# A nanobody against a Prevotellaceae ferric uptake regulation protein

The starting design was a nanobody modelled with all three CDRs and part of its framework against the ferric uptake regulation protein from Prevotellaceae. The structures were computed, as was every judgement of whether a mutation strengthened, weakened or preserved binding; nothing was measured.

Target sequence, possibly one domain of the protein: MAREETQRAYDVLNKFLKSDNHRKTPERYAVLDAIYSMDSLFTMDALNEALNEKRFRVSRATLYNCMNLFLKLGLVVRHHLQDAIVYEAAFSAQGYVRLICRMCGRVTELKNLELEKTIGEMKISRFRKDNFTLYLYGVCGKCQSKKIR

Starting nanobody: QVQLQESGGGLVQAGGSLRLSCTTSDFTLSNYNMSWFRQAPGEEREFVGEISALSTGARYADSVKGRFTISRDNAKNTFYLQMNSLKTEDTAVYYCARASSLLSSTSAESYDPWGQGTQVTVSS

Here is the predicted structure of the unmutated complex.
């Protein structure tokens, strides 16, 4: 999972940096590697803590600048969930159905091959489909056993 | 360095209560889903319960629902498991664990790092 997607992300970043005359951007690669080592959804604070755990501390300004670049390059996706801003590696976020419980806010996921096929066969004029994620809002099994009042 | 350390285990008679603590350091507890797991000898780690960073409640394995309560004190970086009405079947090493993701999960593979564990023994 992470190695193939991570290499794809490096290729995109390398292509961008080639046009820039700057060859030594260890902070950018460290942040990108950390993003692609995260397990699915994370916050900016969790990403910062992950970098510190790897002993690659960066300033908050550097972290935000890297994230903004990676958003522009399509390397990371930003979501607004439960009043929080969360992120995930774009090349890892492929064809998931995310289930959000409106009562407790818990987020889970599943894959649905029939949905992936349907979306893949959909023809959209002048638009290249890169990926999709479907967010379903409902009530989880645990919350269904509780009274709503 | 991220660390989790369980405490509060021990020997208790069936029907009794224990409160386990997980003291954490070098991360912000409120940013992560946190879980308790347990492992009896010769068995795989079993999900006990989870508190989510994105939700207001905890969830529990059916075997402990109604008897165990999970909470956290973010100011003290401490994550708790209150165990009431203990049964001999609750005998196990109890672990706290930090989720790798904001996705809710009952699978042990979704958690890293783990504490060292604390033994809970329930006698009849």
């Amino acid at each position: 999972m992470a190695r193939e997607e991570t290499q794809r992300a490096y290729d995109v970043l390398n292509k961008f940096l080639k046009s820039d005359n700057h060859r030594k951007t260890p902070e950018r690669y460290a942040v990108l590697d950390a993003i692609y080592s995260m397990d699915s959804l994370f916050t900016m604070d969790a990403l910062n803590e992950a970098l510190n755990e790897k002993r690659f501390r960066v300033s908050r300004a550097t972290l935000y600048n890297c994230m903004n670049l990676f958003l522009k390059l399509g390397l990371v996706v930003r979501h607004h969930l439960q009043d929080a801003i969360v992120y995930e590696a774009a090349f890892s976020a492929q064809g998931y159905v995310r289930l959000i419980c409106r009562m407790c806010g818990r987020v889970t996921e599943l894959k649905n091959l029939e949905l992936e096929k349907t979306i893949g066969e959909m023809k959209i004029s002048r638009f290249r489909k890169d990926n999709f994620t479907l967010y379903l809002y409902g009530v989880c099994g645990k919350c269904q056993s509780k009274k709503i009042r | 360095q991220v660390q989790l350390q369980e405490s509060g285990g021990g020997l208790v008679q069936a029907g009794g209560s224990l409160r386990l603590s997980c003291t954490t350091s070098d991360f912000t507890l409120s940013n992560y889903n946190m879980s308790w797991f347990r492992q009896a000898p010769g068995e795989e780690r079993e999900f006990v319960g989870e508190i989510s960073a994105l939700s207001t409640g905890a969830r529990y394995a059916d075997s402990v629902k109604g008897r165990f309560t999970i909470s956290r004190d973010n100011a003290k970086n401490t994550f708790y498991l209150q165990m009431n009405s203990l049964k001999t079947e609750d005998t196990a090493v109890y672990y706290c664990a930090r989720a790798s993701s904001l996705l809710s999960s009952t699978s042990a593979e979704s958690y890293d790092p783990w504490g060292q564990g604390t033994q809970v023994t329930v006698s009849s």

Residues are numbered sequentially along each chain, without an antibody scheme.

CDR3 lay in the middle of the site, where its Leu102 and Ser104 paired backbone to backbone with target Leu41 and Val107, respectively. On one side, binder Thr28, Tyr32 and Arg98 met the target helix bearing Glu49 and Glu53. On the other, CDR2 faced the target stretch from Cys104 to Arg106, and the adjoining framework reached target Lys142.

## CDR2 at target Arg106 and CDR1 at the acidic helix

The first variant, Arg59→Trp in CDR2, was predicted to improve binding. The arginine had rested against target Arg106, putting like charges close together. Tryptophan kept that contact and also lay against target Cys104 and Lys142. The likely benefit was the exchange of repulsion for a broad, neutral ring, a good partner for long cationic side chains.

Neighbouring contacts shifted too. Binder Leu54 reached target Leu81, and binder Lys65 hydrogen-bonded to the backbone of target Lys142. Binder Ser104 moved a hydrogen bond from target Arg106 to the backbone of target Val107, against which binder Leu103 no longer packed. This variant became the current lead.

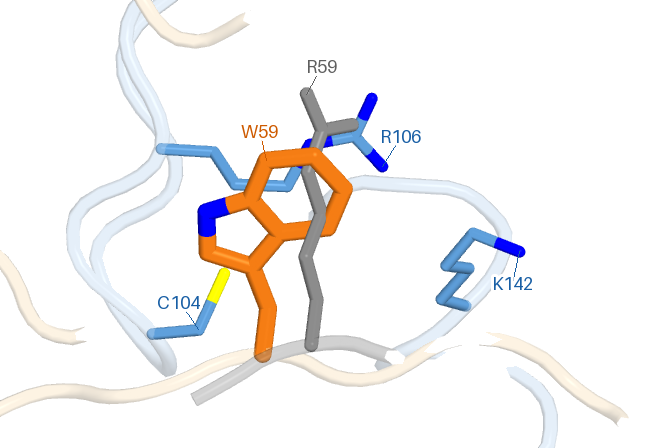
Arg59→Trp beside target Cys104, Arg106 and Lys142, with the old side chain in gray, the new one in orange and target residues in blue. The close-ups each come from a single predicted structure, whose polar contacts are dashed; the text goes by what most predictions agree on, which may be fewer bonds.

With Thr28→Val in CDR1, predicted affinity stayed about level. Threonine had hydrogen-bonded to target Glu49 through both backbone and side chain. Valine, similar in shape but without the hydroxyl, kept the backbone bond and leaned on the glutamate, suggesting that the hydroxyl had contributed little overall. The mutation was not kept.

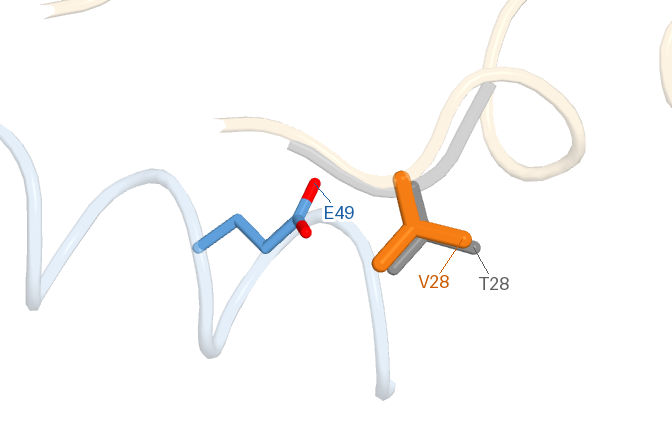
Thr28→Val next to target Glu49.

## CDR3 along the target loop from Asp39 to Phe42

Ser101→Trp in CDR3 was expected to reduce affinity sharply. Serine had sat against target Asp39 and hydrogen-bonded to its backbone, whereas the tryptophan variant could not be placed reliably. A side chain so close to the target's main chain probably had no room to grow into an indole.

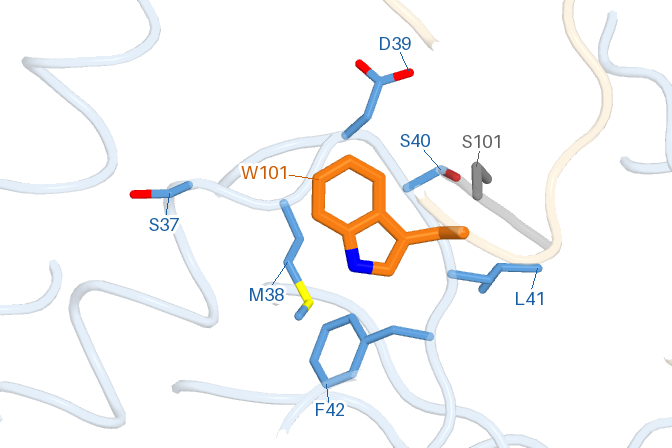
Ser101→Trp with the target stretch from Ser37 to Phe42.

Predicted affinity also fell steeply with Ser101→Phe. Phenylalanine is smaller than tryptophan but still far bulkier than serine, and its ring could not replace the hydrogen bond to target Asp39. No dependable pose emerged, so crowding remained an inference.

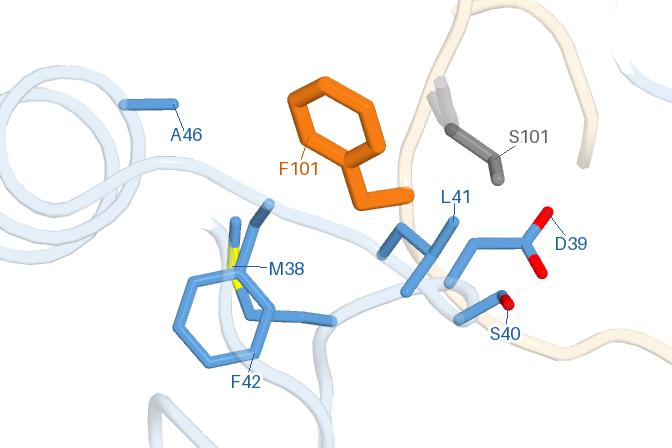
Ser101→Phe laid onto the earlier design's pose, with target Met38 to Phe42 and Ala46.

At the next position, Leu102→Asp was predicted to be very harmful. Besides its backbone pairing, leucine had nestled among target Leu41, Phe42 and Val86. The variant's placement was uncertain, but a carboxylate in that hydrophobic patch would presumably give up the packing and pay to shed its water.

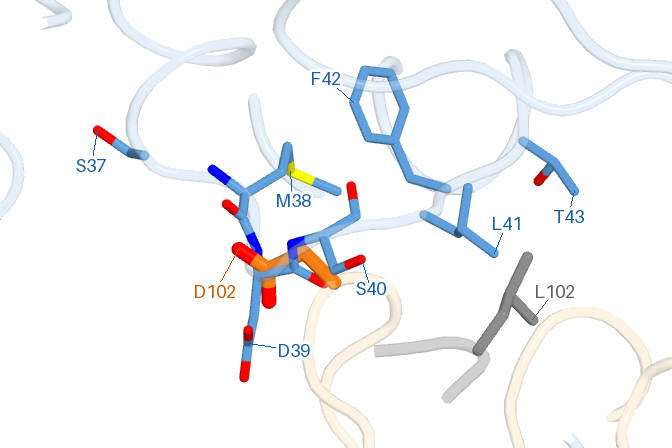
Leu102→Asp superimposed on the earlier design's pose, with target Ser37 to Thr43.

Ser101→Gln was predicted to impair binding severely. Glutamine is flexible and can form hydrogen bonds, yet it gave no trustworthy model in place of serine's close fit at target Asp39. Polarity alone therefore seemed insufficient, and size was the simplest explanation shared with the aromatic variants. The current lead still carried only Arg59→Trp.

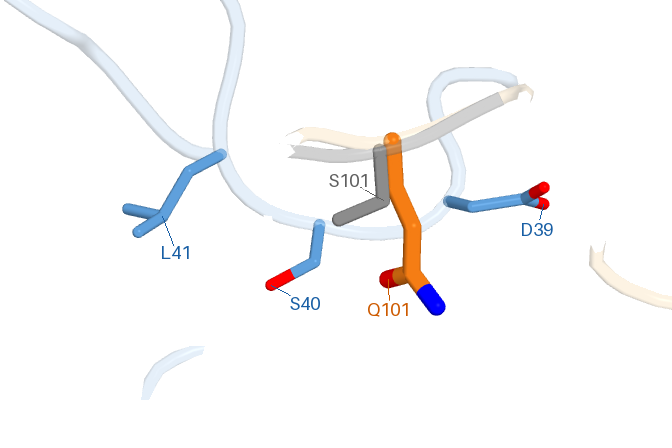
Ser101→Gln near target Asp39, Ser40 and Leu41.

## The CDR1 and CDR2 margins and the CDR3 centre

Phe27→Tyr in CDR1 was predicted to be harmless, with no clear gain. Phenylalanine had only grazed target Glu49, and tyrosine made fuller contact with it. That extra contact at the margin apparently counted for little, and the current lead was unchanged.

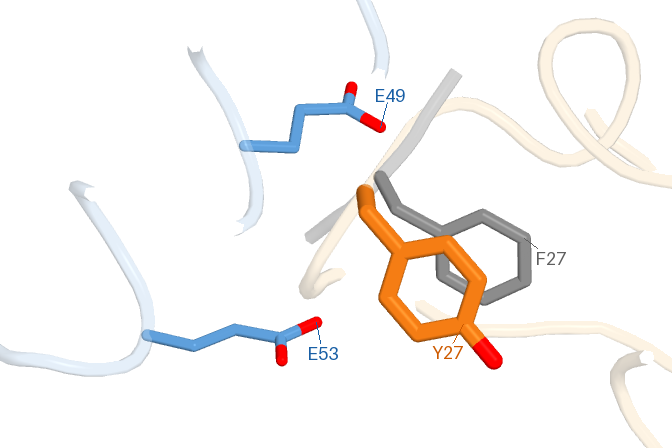
Phe27→Tyr beside target Glu49 and Glu53.

Ala58→Pro in CDR2 left predicted affinity about where it was. Alanine had just brushed target Cys104, while proline had no consistent target contact. Binder Thr56 came to rest on target Gly105, but binder Lys65 lost its hydrogen bond to the backbone of target Lys142. These small changes may have cancelled, and the proline was not carried forward.

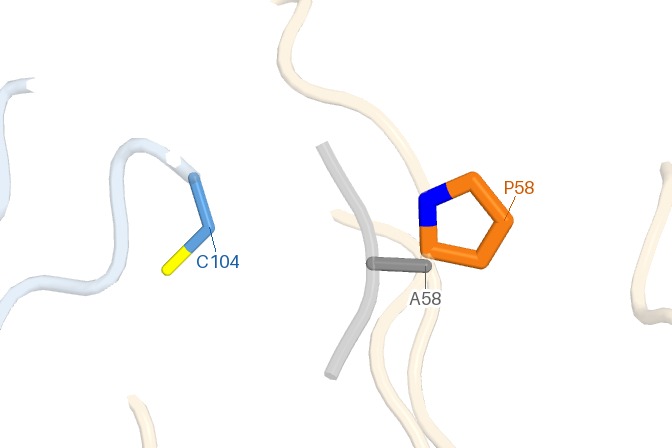
Ala58→Pro near target Cys104.

In CDR3, Leu103→Phe was expected to reduce affinity greatly. Leucine had fitted among target Ser40, Leu41 and Glu109, bridging a loop and a strand. With phenylalanine, the complex could not be modelled with confidence. Both residues are hydrophobic, so the larger, flat ring was probably the wrong shape for this space.

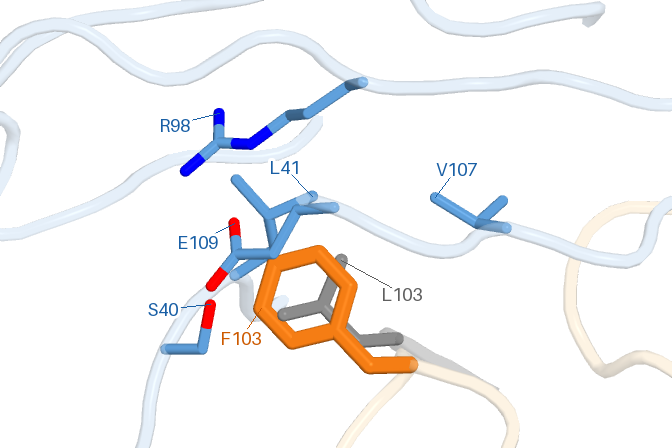
Leu103→Phe among target Ser40, Leu41, Arg98, Val107 and Glu109.

With Ala58→Thr in CDR2, predicted affinity rose. Threonine made only glancing contact with target Cys104, just as alanine had, so the contacts did not explain the gain. The mutation joined Arg59→Trp in the current lead.

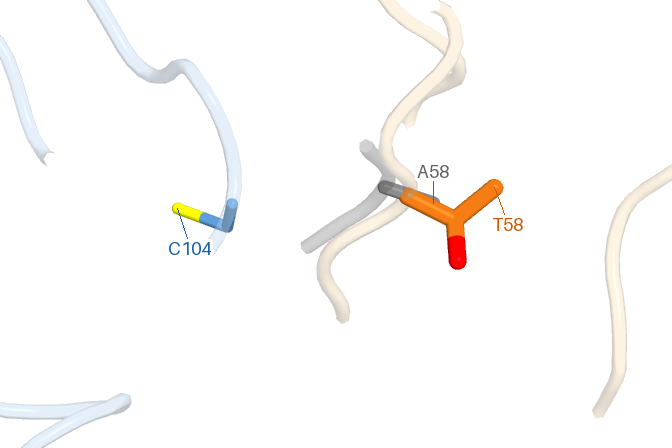
Ala58→Thr near target Cys104.

On that background, Ser101→Tyr was predicted to be strongly harmful. Serine had still been bonded to the backbone of target Asp39, and the tyrosine variant found no reliable placement. Tyrosine retains a hydroxyl but holds it at the far end of a ring, so the result again fitted a limit on size.

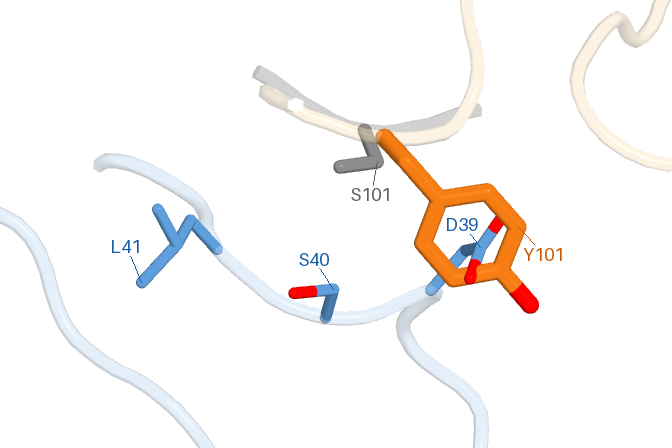
Ser101→Tyr laid onto the earlier design's pose, with target Asp39, Ser40 and Leu41.

Leu103→His brought a large fall in predicted affinity. In the current lead, leucine touched target Ser40, Val107 and Glu109. Histidine kept the strand contacts at Val107 and Glu109 but lost Ser40 on the target's loop. As with phenylalanine, a rigid ring seemed a poor substitute for a branched aliphatic chain, and its polarity may have added to the cost.

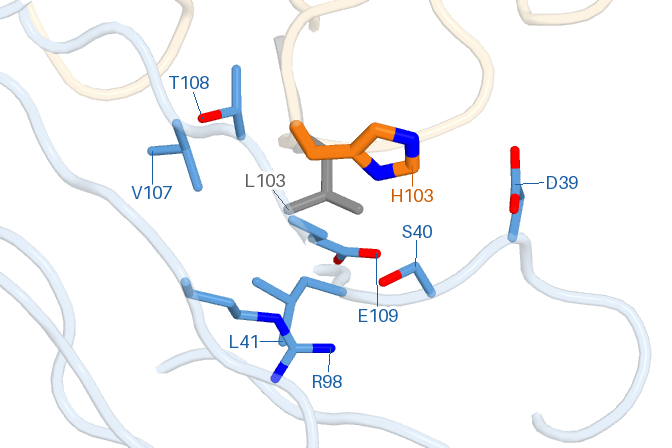
Leu103→His with target Asp39 to Leu41, Arg98 and Val107 to Glu109.

Ser100→Lys, also in CDR3, was expected to leave affinity essentially unchanged. Both side chains lay against target Asp39, and binder Ser101 picked up contact with target Ser40. Despite the opposite charges, lysine formed no salt bridge with the aspartate, which may be why it offered no advantage. Serine stayed in the current lead.

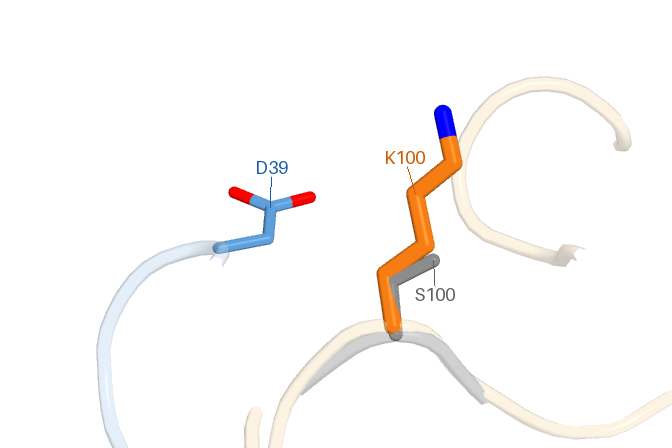
Ser100→Lys next to target Asp39.

Leu103→Ser was predicted to impair binding, though less severely than the rings at this position. Serine stayed against target Glu109 and hydrogen-bonded to it, but gave up leucine's contacts with target Ser40 and Val107. Binder Ser104 also switched a hydrogen bond from the backbone of target Val107 to target Arg106. A small residue was apparently easier to accommodate than a ring, yet its polar bond did not seem to repay the lost packing. Leucine was retained.

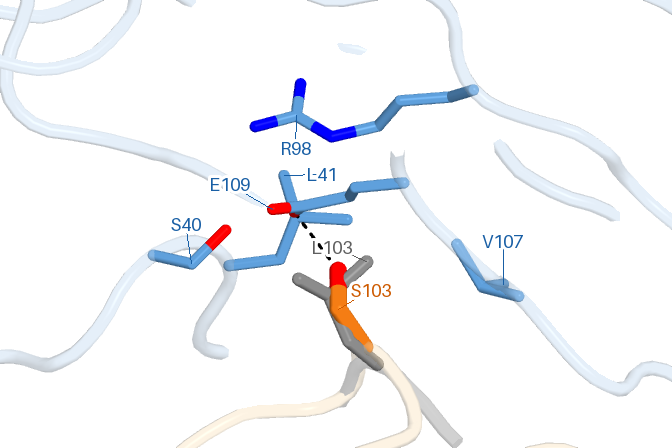
Leu103→Ser among target Ser40, Leu41, Arg98, Val107 and Glu109.

## CDR2 over target Gly105

Ser52→Phe in CDR2 was expected to enhance affinity greatly. Serine had scarcely reached target Gly105, whereas phenylalanine spread across target Cys104, Gly105 and Arg106. Glycine leaves its backbone exposed, and the ring probably gained by covering this underused surface.

Nearby, the backbone of binder Tyr60 hydrogen-bonded to target Lys142, and binder Trp59 lost contact with target Cys104. Binder Ser104 traded its side-chain bond to the backbone of target Val107 for one to target Arg106. This variant became the current lead.

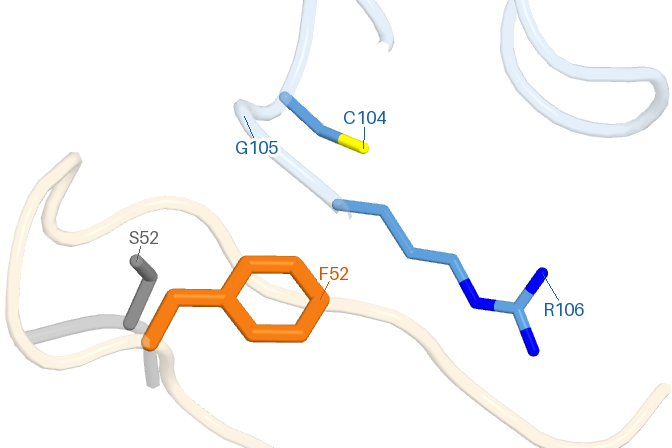
Ser52→Phe beside target Cys104, Gly105 and Arg106.

## The whole interface

The best design of the series combined Ser52→Phe, Ala58→Thr and Arg59→Trp, all in CDR2. Its predicted binding was far better than that of the start, and its interface was modelled with confidence.

Final nanobody: QVQLQESGGGLVQAGGSLRLSCTTSDFTLSNYNMSWFRQAPGEEREFVGEIFALSTGTWYADSVKGRFTISRDNAKNTFYLQMNSLKTEDTAVYYCARASSLLSSTSAESYDPWGQGTQVTVSS

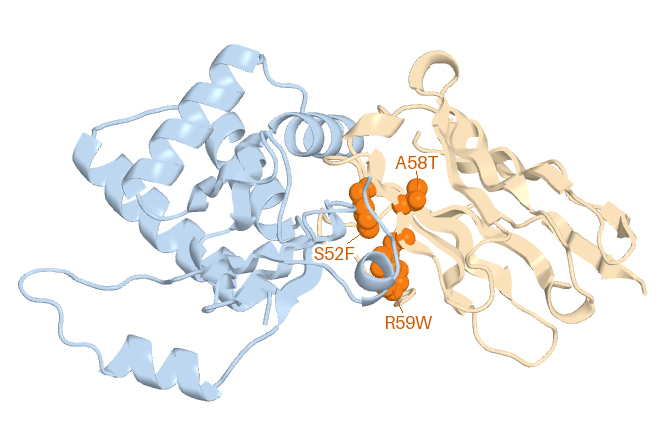
The final complex, with the target in pale blue, the binder in pale orange and the side chains that differ from the start as orange spheres.

In CDR3, the predictions favored a close fit. Binder position 101 suited a small serine against target Asp39, although its hydrogen bond was absent from the final model. Leucine suited position 102, on the target's hydrophobic Leu41, Phe42 and Val86, and position 103, between the target's loop and strand. The changes to avoid were larger residues at 101, an acidic residue at 102, and either a ring or a small polar side chain at 103.

In CDR2, the predictions favored aromatic surface: phenylalanine at 52 over target Cys104 to Arg106, and tryptophan at 59 against target Arg106 and Lys142, where a positive charge seemed best avoided. Threonine was preferred at 58 for no evident structural reason.

Around these positions, the final model retained salt bridges from binder Asp62 to target Lys142 and from binder Arg98 to target Glu53, along with hydrogen bonds from binder Tyr32, Ser55 and Ser104, none of them tested by mutation. The substitutions tried at binder positions 27, 28 and 100 made little predicted difference. Overall, the predictions favored a compact serine and leucine core in CDR3, flanked by CDR2 aromatics covering the target around Gly105 and Arg106.